The target is the flagellar assembly factor FliW from Clostridium beijerinckii.

Target sequence: MKFISKVHGEITYDEKNIIIFNKGILGFDELKRFILIELEEYEPFKLLHSLEDDGVGLIVTSPYDFFEDYELKLSEDIINNLKIEMPKDVMVITTITLNSEAKKITTNLQGPIIINISNNLGEQIILDNSKYKIKQPLIGE

Starting nanobody, numbered sequentially along its chain: EVQLVESGGGLVQPGGSLRLSCAASGFTISDYYMSWVRQAPGKGLEWIGRIDYIGSTSYNPSLKSLVTISRDNSKNTLYLQMNSLRAEDTATYYCARHILYFDGKTLILSGAFDYWGQGTTVTVSS

Predicted structure:
């Protein structure tokens, strides 16, 4: 399958890998269907791109790659909504705000995106811990 | 009882290669995020990389070209392949298990570790 992103050009995807966000993502609550694509030349970053708006692609990463102490706590509501049956169902990513200066690149630690990789259901949640920032610098200092 | 036992360390010449092993017991290694970390003499801990539930790896950018993490689920063993070793890679290497709690009603997944191995020492010297 193929689609054309305004920013990333032609993208090949498998229909089986489509991720459904029944509540959308913050700021894009009408967009339900996304794909997660490896950005091989920009590891550890990935692309979470809408299949419904060719201009909406989100750079994402695992918060655990950069924040040794990051702690995710999922409530029963989220576990039920995503039909999580075991820990290995869970993938955790956070959105990246790019900047030409690496020290100004930020990630949203307060609003992680949770994907159940066994059924491709996703939801963005808001963590209750005040230490997690929406614009957390990826590189300290 | 959860145990992590690293092995495969030793003396190696500059430019050489070495594969470290981490044998896990008391849990299934593929159920957890697992990491390699190292500590050079007199230095702090340095994270090397991680492997997730499905085998996807992520690395410290400064080490990415030198290391590869893999896992053999049938042996419940984590590996760290290191290539093109230099004197600055002299360190004690640890594998570590990330904190995970799940009871069907609450899931906690943390970047912190709840179990560490004893470490295996790699010395890069001519």
């Amino acid at each position: 399958m193929k689609f054309i992103s305004k920013v990333h050009g032609e993208i090949t995807y498998d229909e089986k890998n489509i991720i459904i966000f029944n509540k959308g993502i913050l700021g894009f609550d009408e967009l339900k269907r996304f794909i997660l694509i490896e950005l091989e030349e920009y590891e550890p970053f990935k692309l979470l791109h809408s299949l419904e708006d060719d201009g909406v692609g989100l750079i994402v990463t695992s918060p655990y790659d950069f924040f040794e102490d990051y702690e995710l706590k999922l409530s029963e509501d989220i576990i039920n909504n995503l039909k999580i049956e075991m820990p290995k169902d869970v993938m955790v990513i956070t959105t990246i705000t790019l900047n030409s200066e690496a020290k100004k690149i930020t990630t949203n630690l307060q609003g992680p995106i949770i994907i159940n990789i066994s059924n491709n259901l996703g939801e963005q949640i808001i963590l209750d811990n005040s230490k997690y920032k929406i614009k957390q610098p990826l590189i300290g200092e | 009882e959860v145990q992590l036992v690293e092995s495969g360390g030793g003396l190696v010449q500059p430019g050489g290669s070495l594969r470290l092993s981490c044998a896990a017991s008391g849990f299934t290694i593929s159920d957890y995020y697992m990491s390699w970390v190292r500590q050079a003499p007199g230095k702090g801990l340095e994270w090397i990389g991680r492997i997730d539930y499905i085998g996807s790896t992520s690395y410290n950018p400064s080490l990415k070209s030198l290391v590869t993490i893999s896992r053999d689920n049938s042996k419940n063993t984590l590996y760290l392949q290191m290539n093109s070793l230099r004197a600055e890679d002299t360190a004690t290497y640890y594998c570590a298990r990330h904190i995970l709690y799940f009871d069907g009603k609450t899931l906690i997944l943390s970047g912190a570790f709840d179990y560490w191995g004893q470490g295996t020492t790699v010395t890069v010297s001519s």

Every structure and every effect on binding here is a computed prediction, not a measurement.

## Asp31 and Ser58

What happens when the binder's aspartate 31 changes to asparagine and serine 58 to lysine?

Result: The pair is predicted to diminish binding sharply. Asp31 in CDR1 forms a salt bridge with FliW's Lys88, and Ser58 in CDR2 hydrogen-bonds to FliW's Asp65. Removing one charge and adding a long side chain may disrupt both, but the mutant cannot be placed reliably on the target. The starting design remains the incumbent.

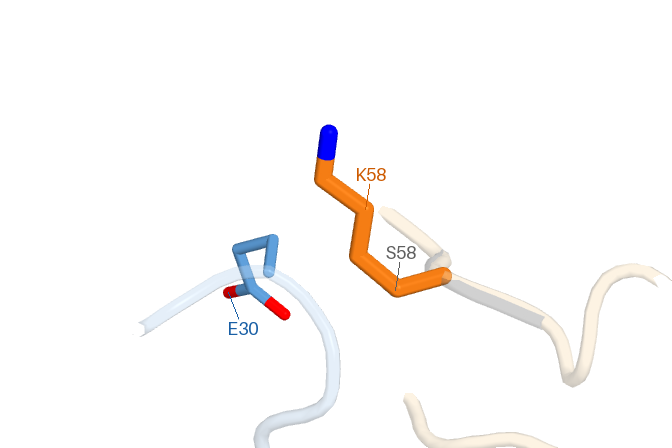
Serine 58 to lysine with FliW's Glu30, the old binder overlaid on the new pose (old side chain gray, new orange, target blue). These views use one predicted model apiece and draw its polar contacts as dashes; the text follows the consensus of the predictions, so the two can differ.

## Leu107 and Leu109

How does CDR3 respond to changing leucine 107 to valine and leucine 109 to valine?

Result: Predicted binding is greatly diminished. The leucines make backbone hydrogen bonds with FliW's Leu74 and Leu72, while their side chains cover its Leu74, Pro87 and Tyr64. The shorter valines may not reach those surfaces, although the mutant's pose is too uncertain to tell.

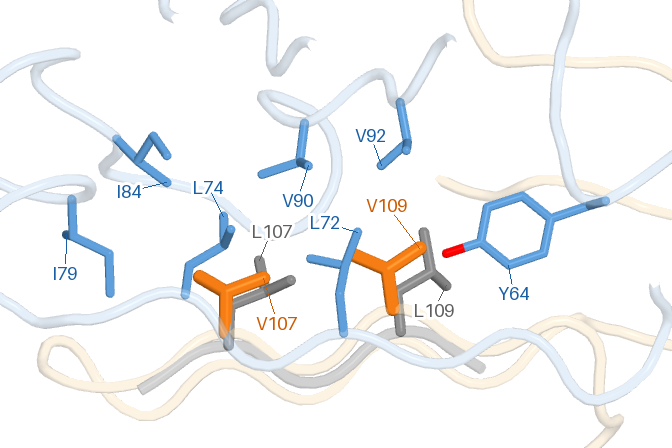
Leucines 107 and 109 to valine, with FliW's Tyr64, Leu72, Leu74 and Val90.

## Arg50 and Ser58

What about arginine 50 to histidine with serine 58 to glutamate, both in CDR2?

Result: These changes are predicted to diminish binding, and no dependable pose emerges. Arg50 hydrogen-bonds to FliW's Ser62 and Tyr64 and forms a salt bridge with its Asp65, also the partner of the binder's Ser58. Losing a positive charge while adding a negative one probably suits that aspartate poorly.

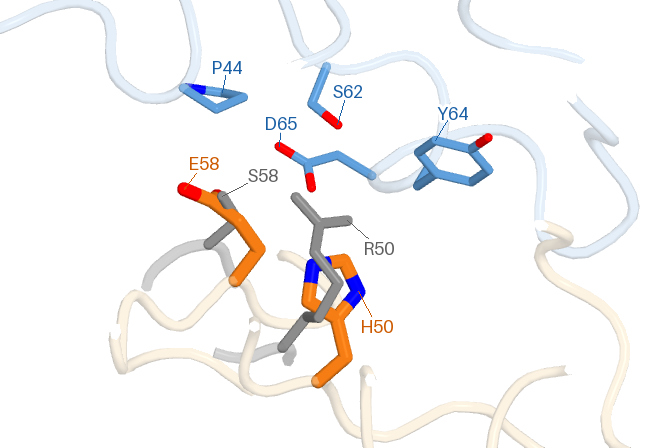
Arginine 50 to histidine and serine 58 to glutamate, with FliW's Ser62, Tyr64 and Asp65.

## Thr106 and Leu109

What follows from threonine 106 to methionine and leucine 109 to aspartate in CDR3?

Result: Binding is predicted to diminish steeply. Thr106 rests against FliW's Lys73 and Leu109 against its Tyr64, but the mutant's contacts are uncertain. Putting a carboxylate on a hydrophobic surface is a plausible cause, though the methionine could contribute.

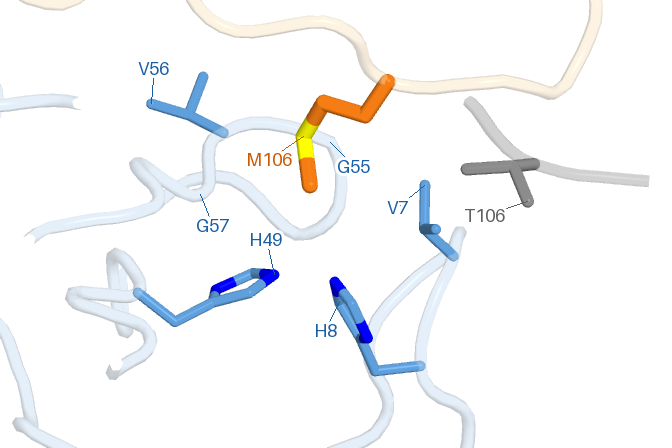
Threonine 106 to methionine, the old binder overlaid on the new pose, with FliW's Val7, His8, His49 and Val56.

## Tyr53 and Thr106

How does the binder fare with tyrosine 53 to glutamine and threonine 106 to glutamate?

Result: Predicted binding is essentially unchanged, so the incumbent stays. In CDR2, Gln53 trades tyrosine's packing against FliW's Pro87 and Lys88 for hydrogen bonds to the backbone of Lys88 and Val90, plus contact with Ile117. Glu106 adds a salt bridge to FliW's Lys73, but the binder's Lys105 and Ile108 lose some packing. Gains and losses may cancel.

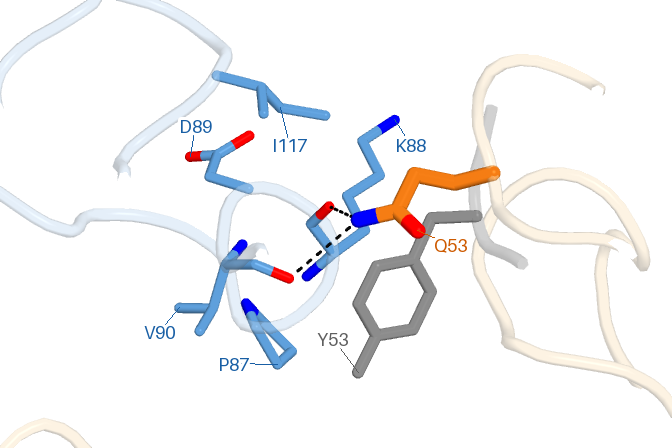
Tyrosine 53 to glutamine, with FliW's Pro87, Lys88, Val90 and Ile117.

## Leu100

What does leucine 100 to asparagine do in CDR3?

Result: It is predicted to diminish binding. Leu100 lies against the nonpolar ring of FliW's Pro87. A polar amide is probably a poorer partner for that ring, though the mutant yields no trustworthy pose to check.

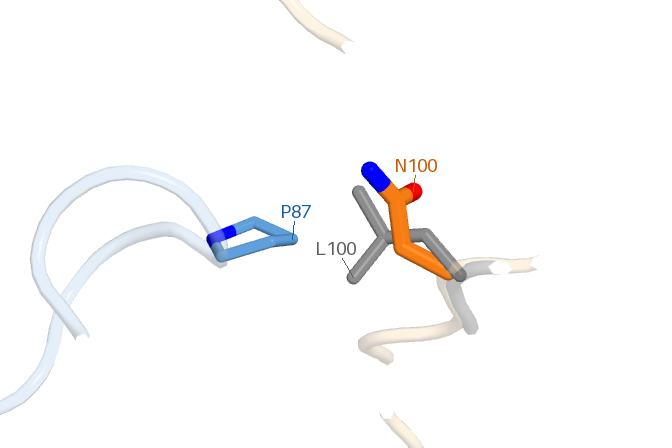
Leucine 100 to asparagine, with FliW's Pro87.

## Phe102

What if phenylalanine 102 changes to isoleucine?

Result: Modelled binding diminishes markedly, leaving the binder's placement unclear. This CDR3 ring spans FliW's Glu85, Met86 and Pro87. Isoleucine is hydrophobic too, so the loss suggests that the ring's size or flat shape matters.

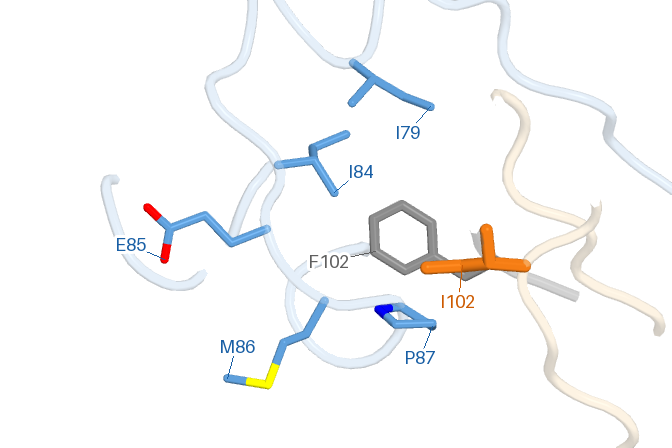
Phenylalanine 102 to isoleucine, with FliW's Glu85, Met86 and Pro87.

## Tyr53 and Leu109

What comes of pairing tyrosine 53 to histidine with leucine 109 to isoleucine?

Result: The pair is predicted to boost binding slightly, and this mutant becomes the incumbent. His53 leaves FliW's Pro87, keeps Lys88, and both touches Val90 and hydrogen-bonds to its backbone. Ile109 retains leucine's contacts with FliW's Tyr64 and Leu72 and also reaches Val90, as the binder's Leu107 now does. Closer packing around that valine may explain the gain, but neither change can be credited alone.

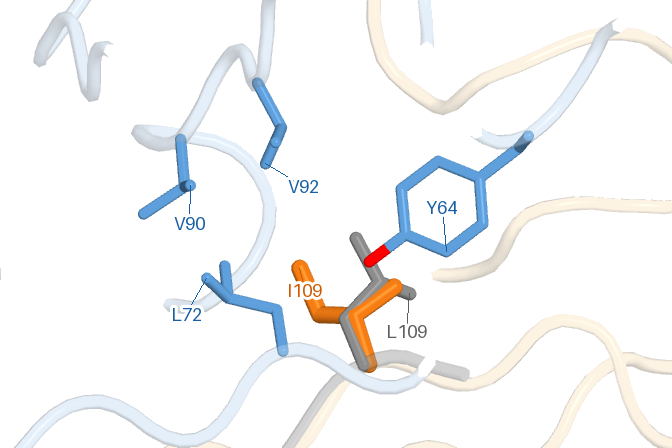
Leucine 109 to isoleucine, with FliW's Tyr64, Leu72, Val90 and Val92.

## Phe113

How does phenylalanine 113 to leucine affect the binder?

Result: Predicted binding holds steady, and the change is not kept. Neither side chain at this CDR3 position touches FliW consistently, which may be why the swap matters little despite some added packing elsewhere.

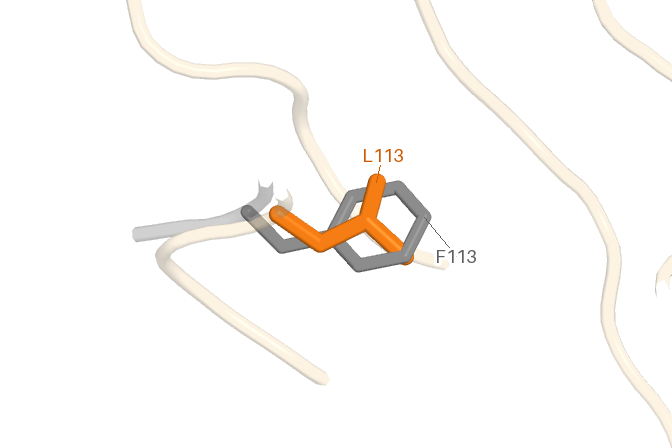
Phenylalanine 113 to leucine, with no target residue near enough to draw.

## His53

What happens with histidine 53 to phenylalanine?

Result: This change is predicted to boost binding and joins Ile109 in the incumbent. Phe53 gives up histidine's contacts with FliW's Val90, including the hydrogen bond, and sits against Pro87 and Lys88, as the original tyrosine does. A nonpolar ring seems to suit the proline and the lysine's hydrocarbon stem better than histidine's polar one.

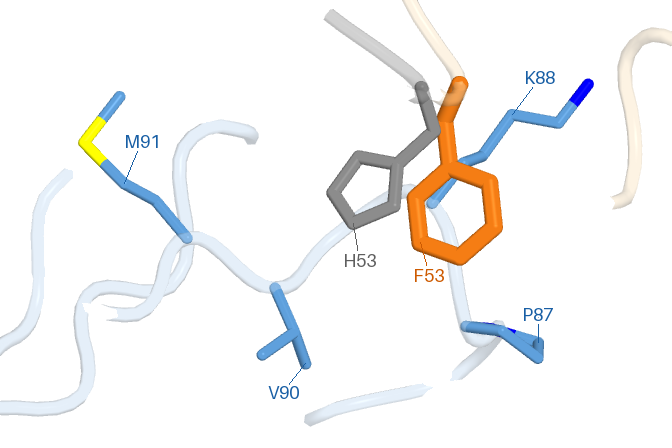
Histidine 53 to phenylalanine, with FliW's Pro87, Lys88, Val90 and Met91.

## Lys105

What is the effect of lysine 105 to aspartate in CDR3?

Result: The change is predicted to diminish binding severely. Lys105 lies against FliW's Glu76, and their backbones share a hydrogen bond. Aspartate would put two negative charges side by side, so repulsion is a likely explanation, although the mutant's pose is unresolved.

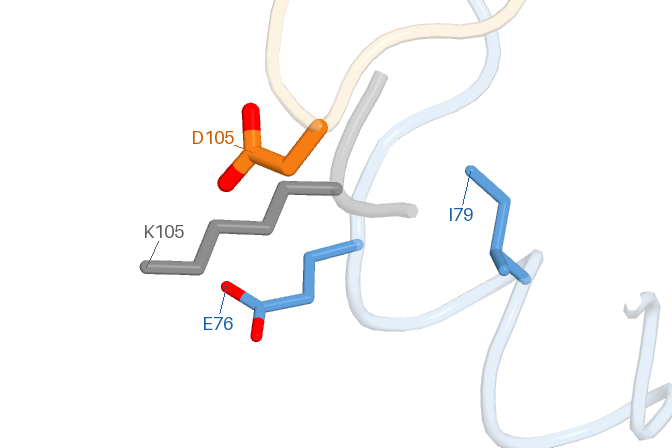
Lysine 105 to aspartate, with FliW's Glu76 and Ile79.

## Ala112

And alanine 112 to arginine, further along CDR3?

Result: Predicted binding gets a boost, and the mutant takes over as incumbent. Ala112 only grazes FliW's Glu68, whereas Arg112 makes a backbone hydrogen bond with it and leans on the neighboring Asp69. A positive side chain plausibly suits this acidic loop, although no salt bridge appears.

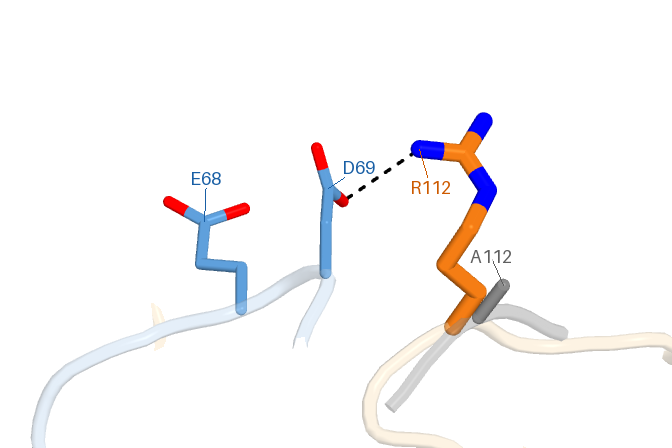
Alanine 112 to arginine, with FliW's Glu68 and Asp69.

## Ile109

How does the interface respond to isoleucine 109 to tryptophan?

Result: Binding is predicted to diminish. Trp109 keeps the backbone hydrogen bonds and contact with FliW's Val90, and adds packing against Leu72 and Val92. However, both it and the binder's Tyr33 stop packing against FliW's Tyr64, and the binder's Leu107 loses touch with Val90. The bulky ring may win its new contacts by displacing more useful ones.

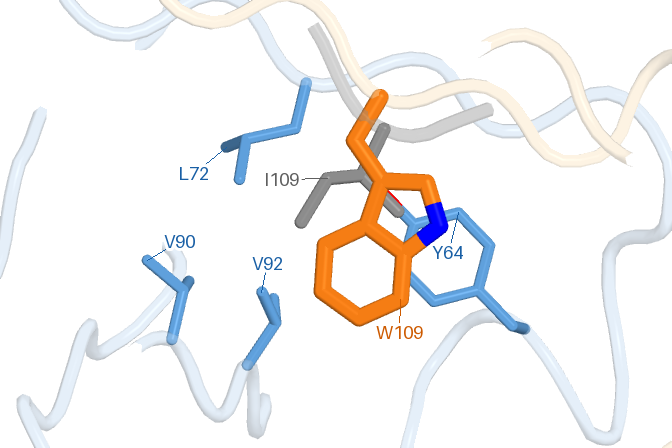
Isoleucine 109 to tryptophan, with FliW's Tyr64, Leu72, Val90 and Val92.

## Ser110

What does serine 110 to tyrosine do next door?

Result: It is predicted to diminish binding dramatically. Both side chains touch FliW's Glu71, but in the mutant, framework Lys64 loses its salt bridge to FliW's Glu43, and Arg112 loses contact with the target's Asp69. The larger residue may shift the binder, though its own contacts do not explain so large a drop.

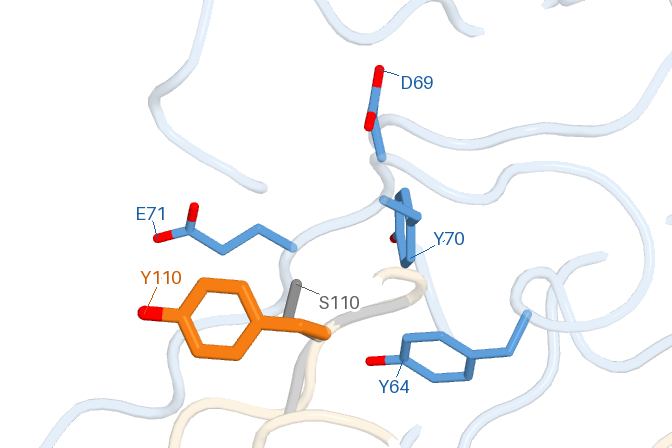
Serine 110 to tyrosine, with FliW's Tyr64, Asp69, Tyr70 and Glu71.

## Leu100 again

What about leucine 100 to tryptophan?

Result: Computed binding is greatly diminished, and leucine's contact with FliW's Pro87 gives way to an uncertain pose. Tryptophan may simply be too large. Together with the asparagine mutant, this suggests that both size and nonpolar character matter here.

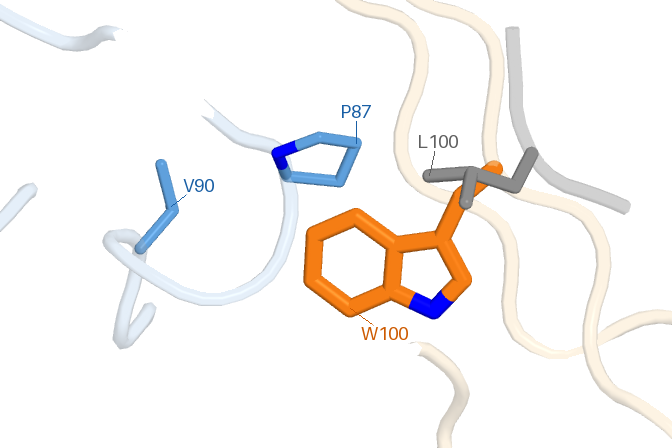
Leucine 100 to tryptophan, with FliW's Pro87 and Val90.

## Leu107

How does leucine 107 to methionine compare with the incumbent?

Result: Predicted binding stays about level, and leucine is retained. Met107 preserves the contacts with FliW's Leu74, Pro87 and Val90 and adds Ile79. Elsewhere, the binder's Tyr33 loses FliW's Tyr64, and Arg112 approaches the target's similarly charged Lys131. The flexible hydrophobic chain appears to fit without a net benefit.

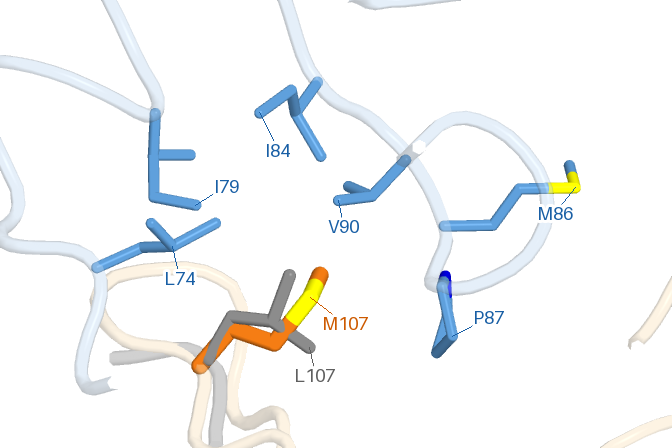
Leucine 107 to methionine, with FliW's Leu74, Ile79, Pro87 and Val90.

## What FliW wants from a binder

The best design carries tyrosine 53 to phenylalanine, leucine 109 to isoleucine and alanine 112 to arginine. Together they are predicted to boost binding greatly over the start, with moderate confidence in the modelled interface.

Final sequence: EVQLVESGGGLVQPGGSLRLSCAASGFTISDYYMSWVRQAPGKGLEWIGRIDFIGSTSYNPSLKSLVTISRDNSKNTLYLQMNSLRAEDTATYYCARHILYFDGKTLIISGRFDYWGQGTTVTVSS

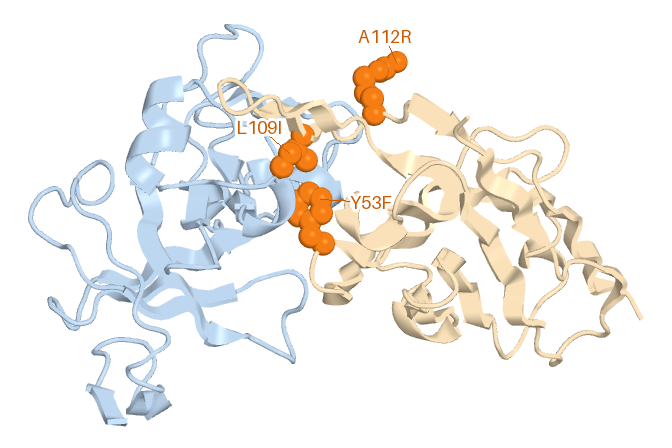
The final complex, with FliW pale blue, the binder pale orange and the changed side chains Phe53, Ile109 and Arg112 as orange spheres.

The predictions favor a CDR3 whose residues 105 to 112 run alongside FliW's Glu68 to Glu76, joined by backbone hydrogen bonds. Medium-sized hydrophobic side chains suit binder positions 100, 107 and 109, which together cover the target's Tyr64, Leu74, Pro87 and Val90. Phenylalanines at 53 and 102 add packing around its Pro87.

They also favor positive residues opposite FliW's acidic ones: the binder's Arg50 at Asp65, Lys64 at Glu43, Lys105 at Glu76, and Arg112 beside Glu68 and Asp69. The binder's Asp31 and Ser58 seem worth keeping, though each is changed only alongside another residue.

The predictions argue against aspartate at 105, asparagine at 100, isoleucine at 102, paired valines at 107 and 109, and probably acidic residues at 58 or 109. Bulky rings at 100, 109 and 110 also fare poorly, even where they add contacts.